# Nanobody design against a Mycobacteroides chelonae DUF2384 protein

The target was a DUF2384 domain-containing protein from Mycobacteroides chelonae, possibly just one domain of it. Its site combined helices and loops, and the binder was a 121-residue nanobody. All structures and binding effects here are model predictions, and none is an experimental finding.

Target sequence: MASGAVDAEPSLDPREVVMAQARMILGDPLAALVNGSLSEPADSGQRDVQFMRSSVALAAFRLVAERNGEGLAKNWLISANGMADEAPVDLLYQGRYSDVMAAAETLVLSQ

Starting nanobody: QVQLVESGGGLVQAGGSLRLSCAASGFTSSDKVTYWYRQAPGKEREWVAAIIGRGGSTRYADSVKGRFTISRDNAKNTVYLQMNSLKPEDTAVYYCNVYEIFYDGPDRQYWGQGTQVTVSA

Predicted structure:
């Protein structure tokens, strides 16, 4: 029997849920770049940063993938491209979340 | 017939340095990320460093920041991991991993055989 849809589980940190979604959707290697490590976070502050990175990465990924397919969206995440000359994963690492979303929107509009 | 061959491991005293190499061949013109992972006895494999795409930006696990440096020589198709200020907790088998992303088709991962690094107190 499949676990049903669960709005929230008392035993799961919502930040851990989003990070697990990133691993499932992006694959382990790319999620590791987004989350910074495969090891468990050392403290709540690191968990908040990983949560933000994962959330923005997934939002940007879904936007690009819907228009262009998952392969291009994953490649886009690691490609230095014309706007910032930095890959979206690098922008995520720097905390430049609005720049990531702007880059995704720009790519989709130019398609 | 992708091949990854690691070298440069060995035994070193704490505070010492080693340089690992990962020589790669057989890759196509796809974008990729090259990682160094490590696995200590009884522990899960963890990534250590990455060099990303053609732009070549780098990323490090917090435990090695400031001590390890990943770099690439494109002419030799080789990625390096310079490990300085080594600690006993750095003792592990170190693996080179390449993650290839294709526009059409599944992603691919390739692993080297691993090279042992042992840091004595």
């Amino acid at each position: 029997m499949a676990s049903g849809a669960v709005d929230a589980e008392p035993s799961l940190d919502p930040r851990e849920v989003v990070m697990a979604q990133a691993r499932m959707i992006l694959g382990d290697p790319l999620a590791a770049l987004v989350n910074g490590s495969l090891s468990e976070p050392a403290d709540s502050g690191q968990r908040d940063v990983q949560f933000m990175r994962s959330s923005v990465a997934l939002a940007a990924f879904r936007l690009v993938a819907e228009r262009n397919g998952e392969g291009l969206a994953k490649n886009w995440l690691i490609s230095a491209n014309g706007m910032a000359d930095e890959a979206p994963v690098d922008l995520l690492y720097q905390g430049r979340y609005s720049d990531v979303m702007a880059a995704a929107e720009t790519l989709v509009l130019s398609q | 017939q992708v091949q990854l061959v690691e070298s440069g491991g060995g035994l070193v005293q704490a505070g010492g340095s080693l340089r690992l190499s990962c020589a790669a061949s057989g890759f196509t013109s796809s974008d990729k990320v090259t990682y160094w992972y490590r696995q200590a006895p009884g522990k899960e494999r963890e990534w250590v460093a990455a060099i990303i795409g053609r732009g070549g930006s780098t990323r490090y696990a917090d435990s090695v920041k400031g001590r390890f440096t990943i770099s690439r020589d494109n002419a030799k198709n080789t990625v390096y991991l310079q490990m300085n200020s080594l600690k006993p907790e750095d003792t592990a088998v170190y693996y080179c991993n390449v993650y290839e992303i294709f526009y059409d088709g599944p992603d691919r991962q390739y692993w080297g055989q691993g090279t042992q690094v042992t840091v004595s107190a």

Numbering runs sequentially along each chain, without an antibody scheme. The target's site included hydrophobic Pro29, Leu33 and Ile78, a loop around Gly36, and charged Lys74 and Asp90. The nanobody met it with all three complementarity-determining regions (CDRs) and some framework. Each step made replacements in the best design so far and was compared with it.

## Ile52→Phe and Tyr99→Asn

Ile52 in CDR2 lay against target Leu33, Ile78 and Val89, and Tyr99 in CDR3 against target Pro29. Predicted affinity following these replacements turned out far lower. No reliable complex emerged. Crowding by phenylalanine or loss of the tyrosine ring could have been responsible.

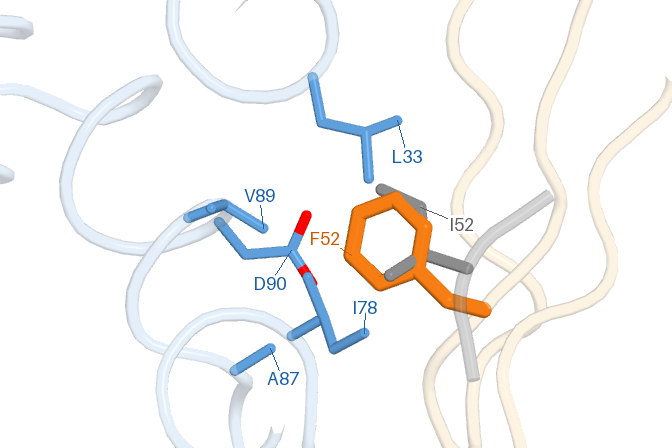
Ile52→Phe near target Leu33, Ile78 and Val89, with the old side chain gray, the new one orange and target residues blue. Dashes in these pictures mark polar contacts in a single prediction; the text goes by what most predictions agree on, which may be fewer bonds.

## Asp107→Tyr

Asp107 in CDR3 formed a salt bridge with target Lys74. Relative to the starting design, tyrosine seemed to strongly disfavor modelled complex formation. The nanobody could not be placed with confidence, suggesting that a neutral ring was a poor substitute for the negative charge.

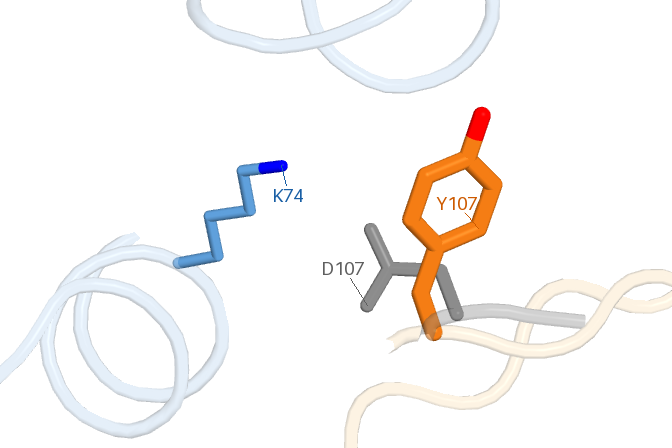
Asp107→Tyr beside target Lys74.

## Asp107→Lys and Gln109→Tyr

Asp107 paired with target Lys74, while Gln109, also in CDR3, touched target Pro29. Bearing both replacements, the nanobody was predicted to bind much less strongly. Its placement became uncertain. Repulsion between the lysines was plausible, although Tyr109 may have contributed.

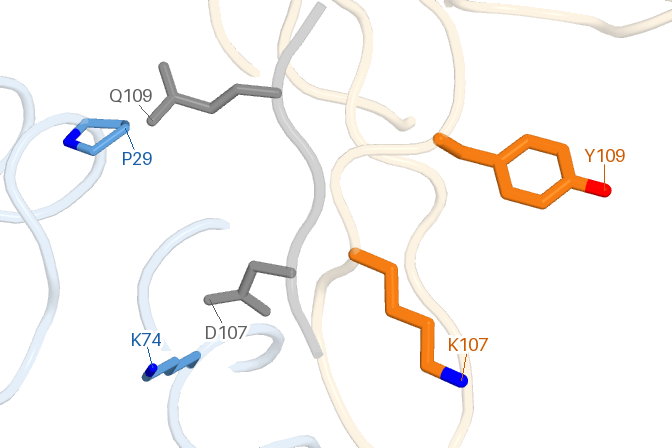
Asp107→Lys and Gln109→Tyr with target Pro29 and Lys74.

## Lys32→Tyr, Tyr35→His, Gly55→Val and Tyr99→Trp

In CDR1, Lys32 grazed target Ile78, and Tyr35 touched target Pro29 and Leu33, hydrogen-bonding to the proline's backbone. Gly55 in CDR2 had no lasting contact, and Tyr99 met target Pro29. For predicted binding, the combination was beneficial, and all four replacements were carried forward.

Trp99 spanned target Pro29, Leu30, Lys74 and Ile78. His35 kept the tyrosine's packing without its hydrogen bond, while Tyr32 and Val55 made no consistent contact. The broad indole may have covered the nonpolar surface better, but its contribution was not isolated.

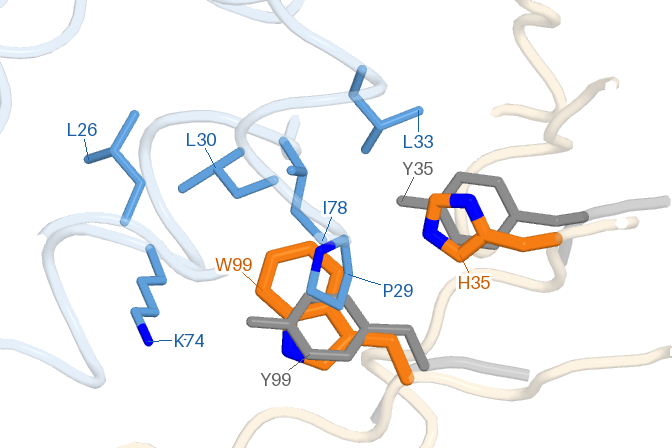
Tyr99→Trp and Tyr35→His with target Pro29, Leu30, Leu33, Lys74 and Ile78.

## Ser57→Asn, Phe102→Leu, Tyr103→Phe and Gln109→Lys

Ser57 in CDR2 brushed target Asp90. In CDR3, Phe102 skimmed target Gly71, Tyr103 touched target Leu72 and hydrogen-bonded to Asn75, and Gln109 met target Pro29. The variant was dropped, with much weaker predicted binding. It gave no dependable complex, leaving the loss of the tyrosine hydroxyl as just one possible cause.

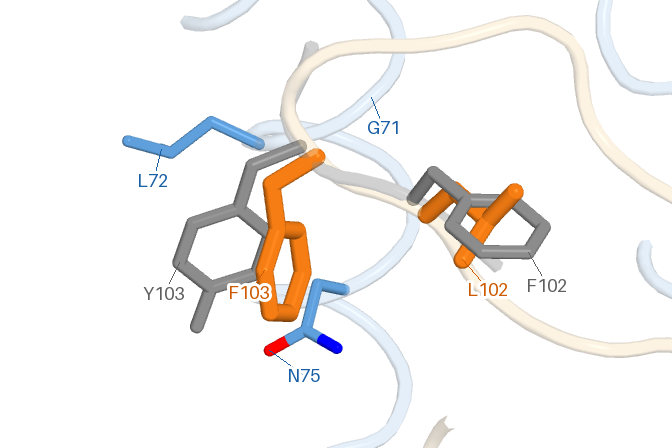
Tyr103→Phe and Phe102→Leu, laid onto the earlier design's pose, near target Gly71, Leu72 and Asn75.

## Val55→Arg and Trp99→Tyr

Val55 had no stable partner, whereas Trp99 covered target Pro29, Leu30, Lys74 and Ile78. Computed affinity following the pair turned out lower. Arg55 reached target Ala80 and formed a salt bridge with Asp85, but Tyr99 retained only target Pro29. The new charge pair apparently could not make up for the reduced coverage.

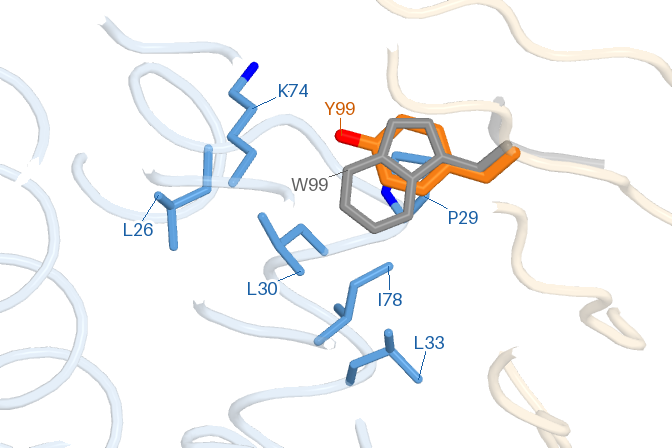
Trp99→Tyr with target Pro29, Leu30, Lys74 and Ile78.

## Ile101→Phe

Ile101 in CDR3 rested against target Ile78. Relative to the best design so far, phenylalanine seemed to disfavor modelled complex formation. The ring added target Leu30 and Lys74, the very contacts that the nanobody's Trp99 lost. The two aromatics probably competed for the same surface.

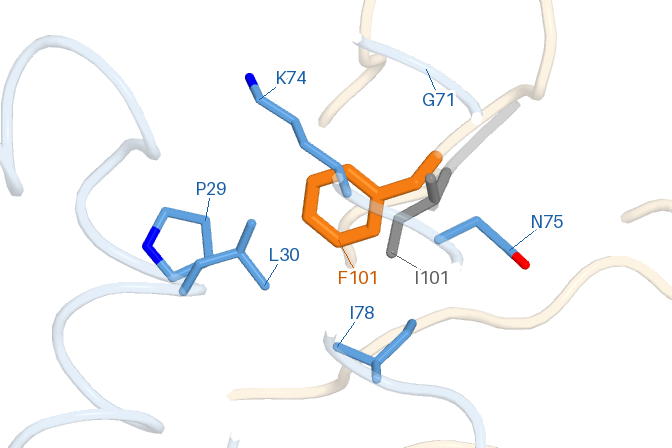
Ile101→Phe near target Leu30, Lys74 and Ile78.

## Asp107→Glu

Asp107 still held its salt bridge to target Lys74. Bearing glutamate, the nanobody was predicted to bind more strongly, and the replacement was kept. The bridge persisted, and the nanobody's His35 and Arg59 gained hydrogen bonds to the backbones of target Pro29 and Leu33, respectively, though its Tyr103 lost the bond to target Asn75. The extra methylene may have preserved the charge pair while letting the nanobody settle better.

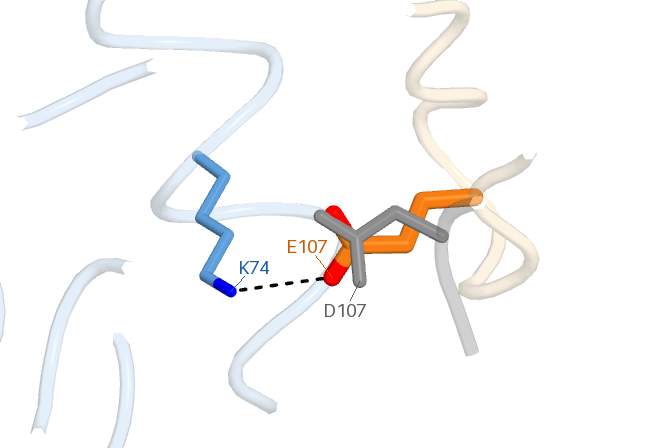
Asp107→Glu beside target Lys74.

## His35→Tyr and Glu107→Thr

His35 touched target Pro29 and Leu33 and hydrogen-bonded to the proline's backbone, while Glu107 paired with target Lys74. For predicted binding, these replacements were very harmful. No trustworthy complex resulted. Losing the acid was a likely cause, in line with earlier steps, but the larger ring at 35 could have shared the blame.

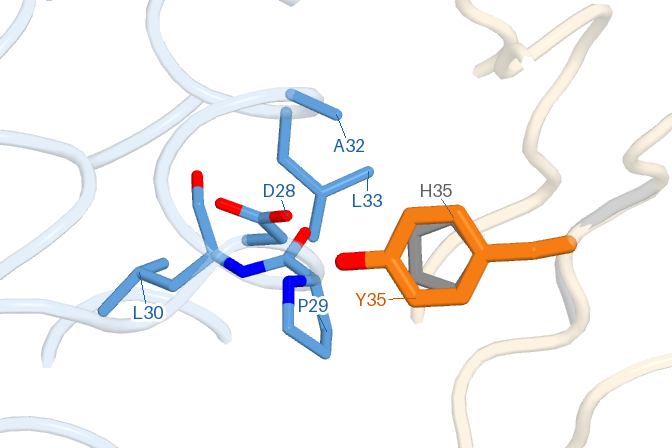
His35→Tyr, laid onto the earlier design's pose, near target Pro29 and Leu33.

## Arg59→Phe and Tyr103→Thr

Arg59 in CDR2 formed a salt bridge with target Asp90, hydrogen-bonded to the Leu33 and Val89 backbones, and touched Gly36 and Tyr93. Tyr103 lay against target Asn75 and shared a backbone hydrogen bond with Leu72. The variant was set aside, with weaker predicted binding.

Phe59 contacted target Leu33, Val89, Asp90 and Tyr93, and Thr103 kept only target Asn75. Nonpolar contact probably could not replace arginine's polar network, though the replacements were not separated.

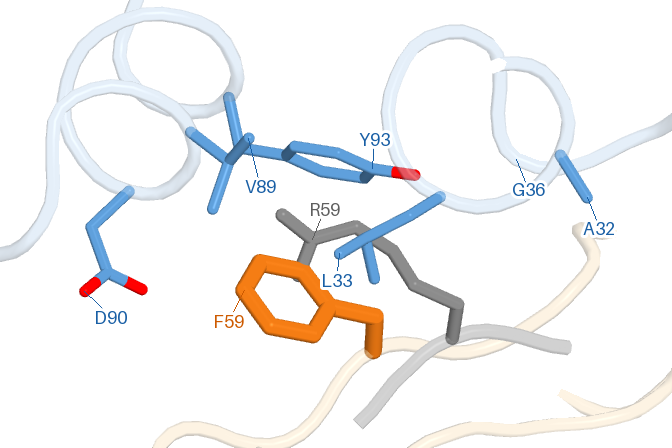
Arg59→Phe with target Leu33, Val89, Asp90 and Tyr93.

## Glu107→Pro

Glu107 supplied the negative charge facing target Lys74. Predicted affinity following this replacement turned out far lower. The model found no convincing arrangement. Proline could have distorted the loop, but the missing charge was what all the non-acidic residues tried here had in common.

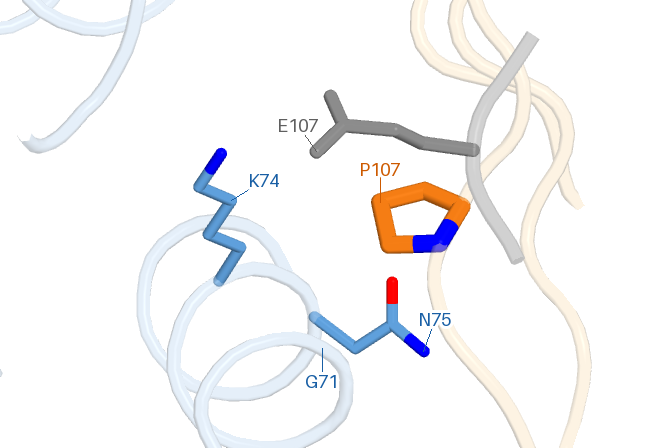
Glu107→Pro near target Gly71, Lys74 and Asn75.

## Ile101→Leu

Ile101 now touched target Gly71, Lys74, Asn75 and Ile78, and its backbone hydrogen-bonded to Asn75. Relative to the best design so far, leucine seemed to leave modelled complex formation essentially unaffected, so isoleucine stayed. Leu101 retained target Lys74, Asn75 and Ile78. An aliphatic side chain of equal size apparently fitted where phenylalanine had been too bulky.

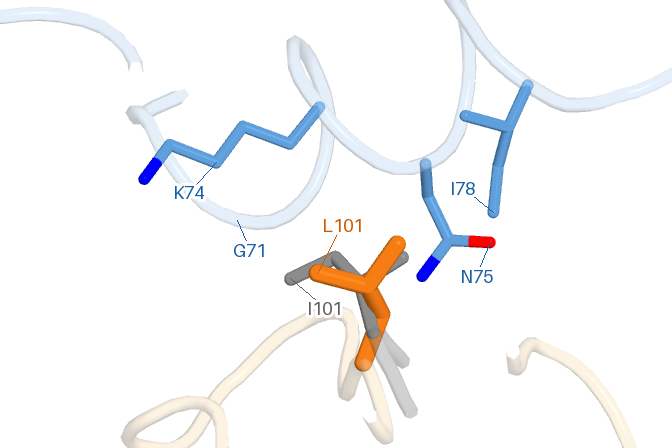
Ile101→Leu with target Gly71, Lys74, Asn75 and Ile78.

## His35→Pro and Val55→Gln

His35 sat against target Pro29 and Leu33, bonded to the former's backbone, while Val55 only brushed target Ala80 and Asp90. Bearing both replacements, the nanobody was expected to bind far less strongly. Gln55 hydrogen-bonded to the backbone of target Ile78, but Pro35 lost both the hydrogen bond and target Leu33. Proline, which lacks a backbone NH, may also have disturbed the nanobody's strand.

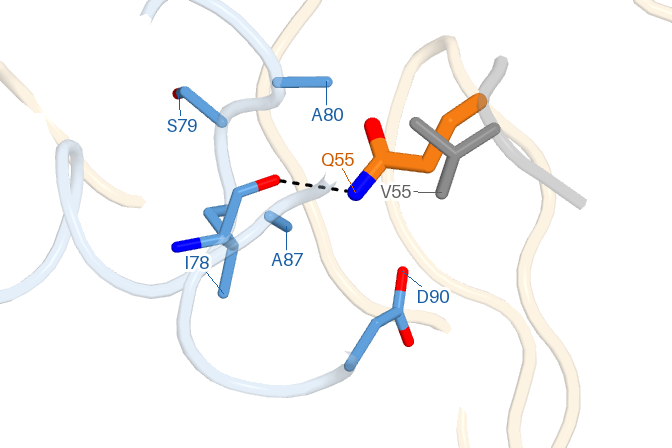
Val55→Gln near target Ile78, Ala80 and Asp90.

## Arg59→Asn and Phe102→Gln

Arg59 linked target Leu33, Val89 and Asp90 through polar contacts, whereas Phe102 only grazed target Gly71 and Asn75. For predicted binding, the pair was severely harmful. The complex could not be modelled reliably. Short, neutral asparagine was the likelier cause, since it offered neither arginine's reach nor its charge.

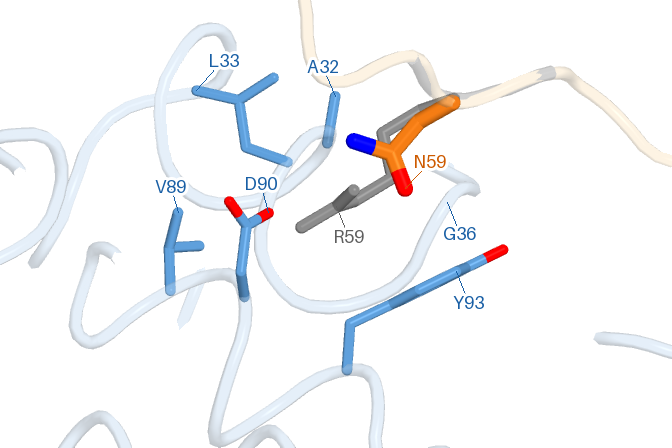
Arg59→Asn, laid onto the earlier design's pose, near target Leu33, Val89, Asp90 and Tyr93.

## Arg54→Gly, Ser57→Thr, Tyr103→Ile and Gln109→Tyr

Arg54 in CDR2 had no persistent contact. Ser57 hydrogen-bonded to target Asp90, Tyr103 engaged target Leu72 and Asn75, and Gln109 touched target Pro29. The variant was discarded, with much poorer predicted binding.

Gly54 made no lasting contact, Thr57 and Tyr109 kept their partners, and Ile103 touched only target Leu72. The nanobody's His35 and Ile101 lost hydrogen bonds, but these shifts did not clearly explain so large a decline.

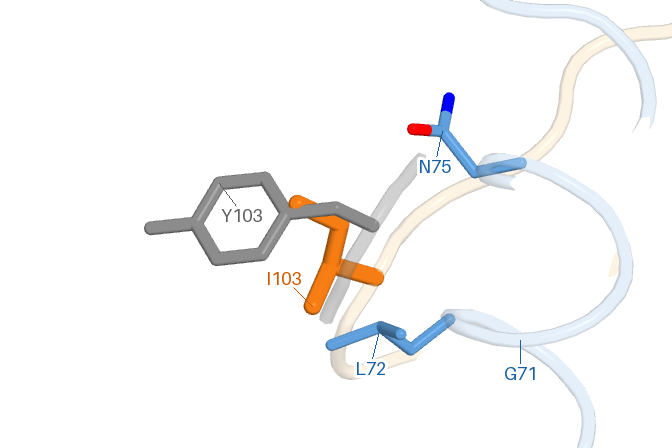
Tyr103→Ile near target Gly71, Leu72 and Asn75.

## Ile52→Glu

Ile52 rested on target Leu33. Computed affinity following this replacement turned out far lower. No credible complex formed in the model. A carboxylate was probably costly to bury on this hydrophobic patch, especially near target Asp90.

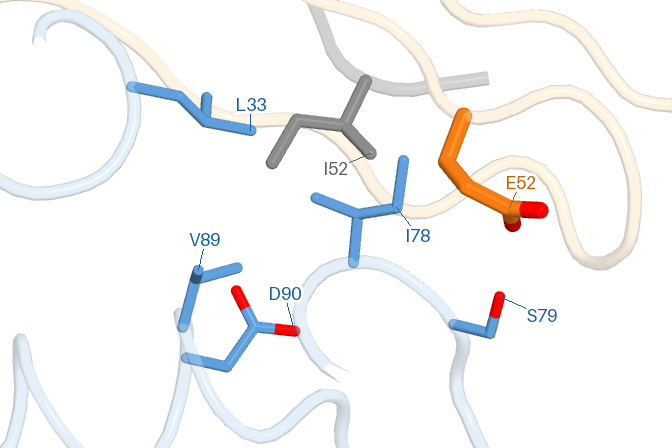
Ile52→Glu with target Leu33, Ile78, Val89 and Asp90.

## Tyr103→His

Tyr103 touched target Asn75 and made a backbone hydrogen bond with Leu72. Relative to the best design so far, histidine seemed to leave modelled complex formation about the same, and tyrosine was retained. His103 simply lay against target Leu72, suggesting that the tyrosine's particular contacts were dispensable.

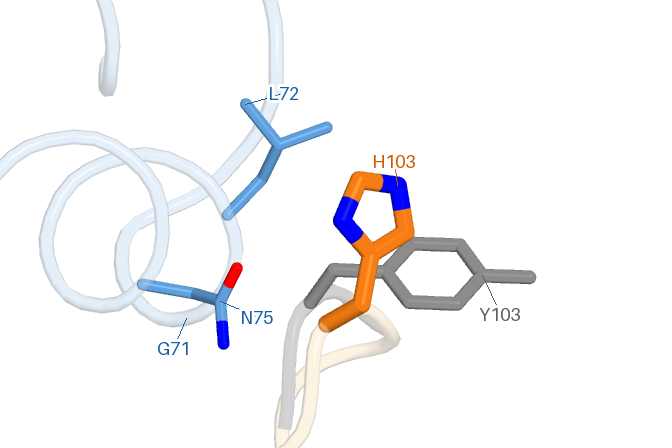
Tyr103→His near target Gly71, Leu72 and Asn75.

## Arg54→Ser and Phe102→Pro

Arg54 had no regular partner, and Phe102 skimmed target Gly71 and Asn75. Bearing both replacements, the nanobody was predicted to bind more strongly, and both were carried forward.

Ser54 hydrogen-bonded to the backbone of target Ile78, while Pro102 just brushed target Asn75. The nanobody's Asp31 also gained a hydrogen bond to that asparagine. Serine may have allowed a closer approach, or proline may have steadied CDR3; neither was tested alone.

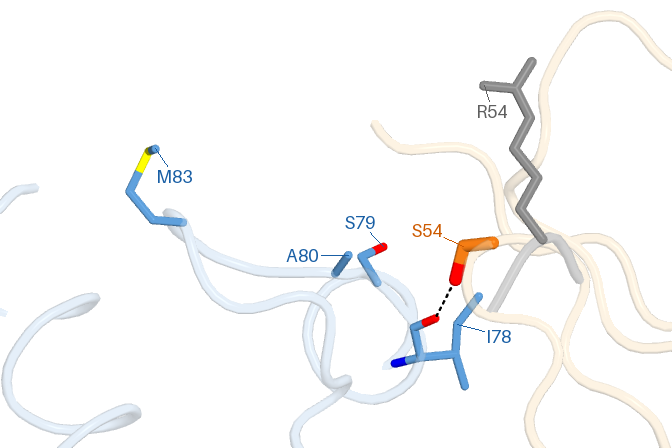
Arg54→Ser near target Ile78, Ser79 and Ala80.

## His35→Tyr

His35 touched target Pro29 and Leu33 and hydrogen-bonded to the proline's backbone. For predicted binding, tyrosine was harmful, so histidine stayed. Tyr35 made the same contacts, but the nanobody's Trp47 lost target Ser37 and Leu38, and its Arg59 lost target Gly36. The larger ring may have nudged the nanobody away from that loop.

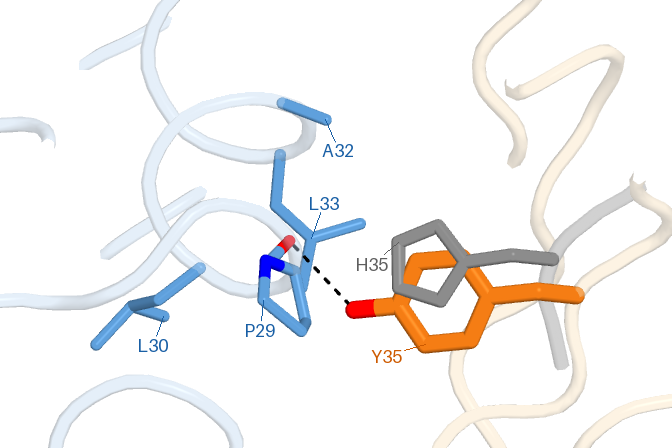
His35→Tyr with target Pro29, Leu30, Ala32 and Leu33.

## The best design overall

The best design carried Lys32→Tyr, Tyr35→His, Arg54→Ser, Gly55→Val, Tyr99→Trp, Phe102→Pro and Asp107→Glu. It was predicted to bind far better than the starting nanobody, with a confidently modelled interface.

Final nanobody: QVQLVESGGGLVQAGGSLRLSCAASGFTSSDYVTHWYRQAPGKEREWVAAIIGSVGSTRYADSVKGRFTISRDNAKNTVYLQMNSLKPEDTAVYYCNVWEIPYDGPERQYWGQGTQVTVSA

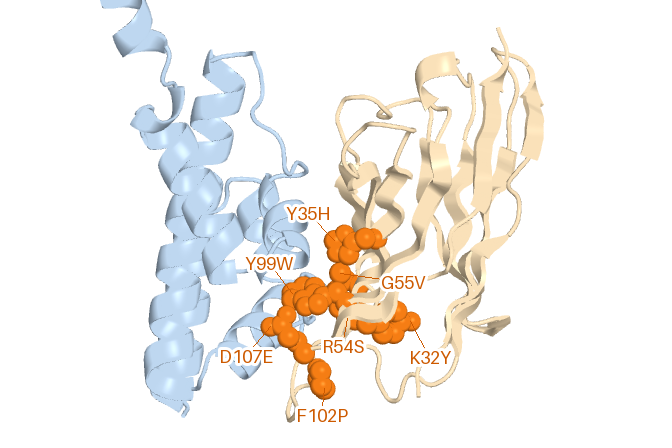
The whole final complex, with the target pale blue, the nanobody pale orange and side chains that differ from the start as orange spheres.

## What the predictions favor

The predictions favored a hydrophobic center flanked by charge pairs. Nanobody position 107 needed an acid facing target Lys74, with glutamate preferred to aspartate. Arg59 appeared to secure the other side through target Asp90 and nearby backbone carbonyls, although it was only ever replaced alongside another residue.

Between them, the favored nanobody residues were Trp99 across target Pro29, Leu30 and Ile78, isoleucine or leucine at 101, Ile52 against target Leu33, and histidine at 35 beside target Pro29. Framework Trp47 covered the target's Gly36 loop. At the edges, Ser54 and Ser57 supplied hydrogen bonds without being tested alone, and position 103 accepted tyrosine or histidine.

The predictions argued against removing either charge pair, putting an acid at 52, or crowding the center with phenylalanine at 101 or tyrosine at 35. Added contacts did not reliably improve predicted binding when neighboring residues lost theirs.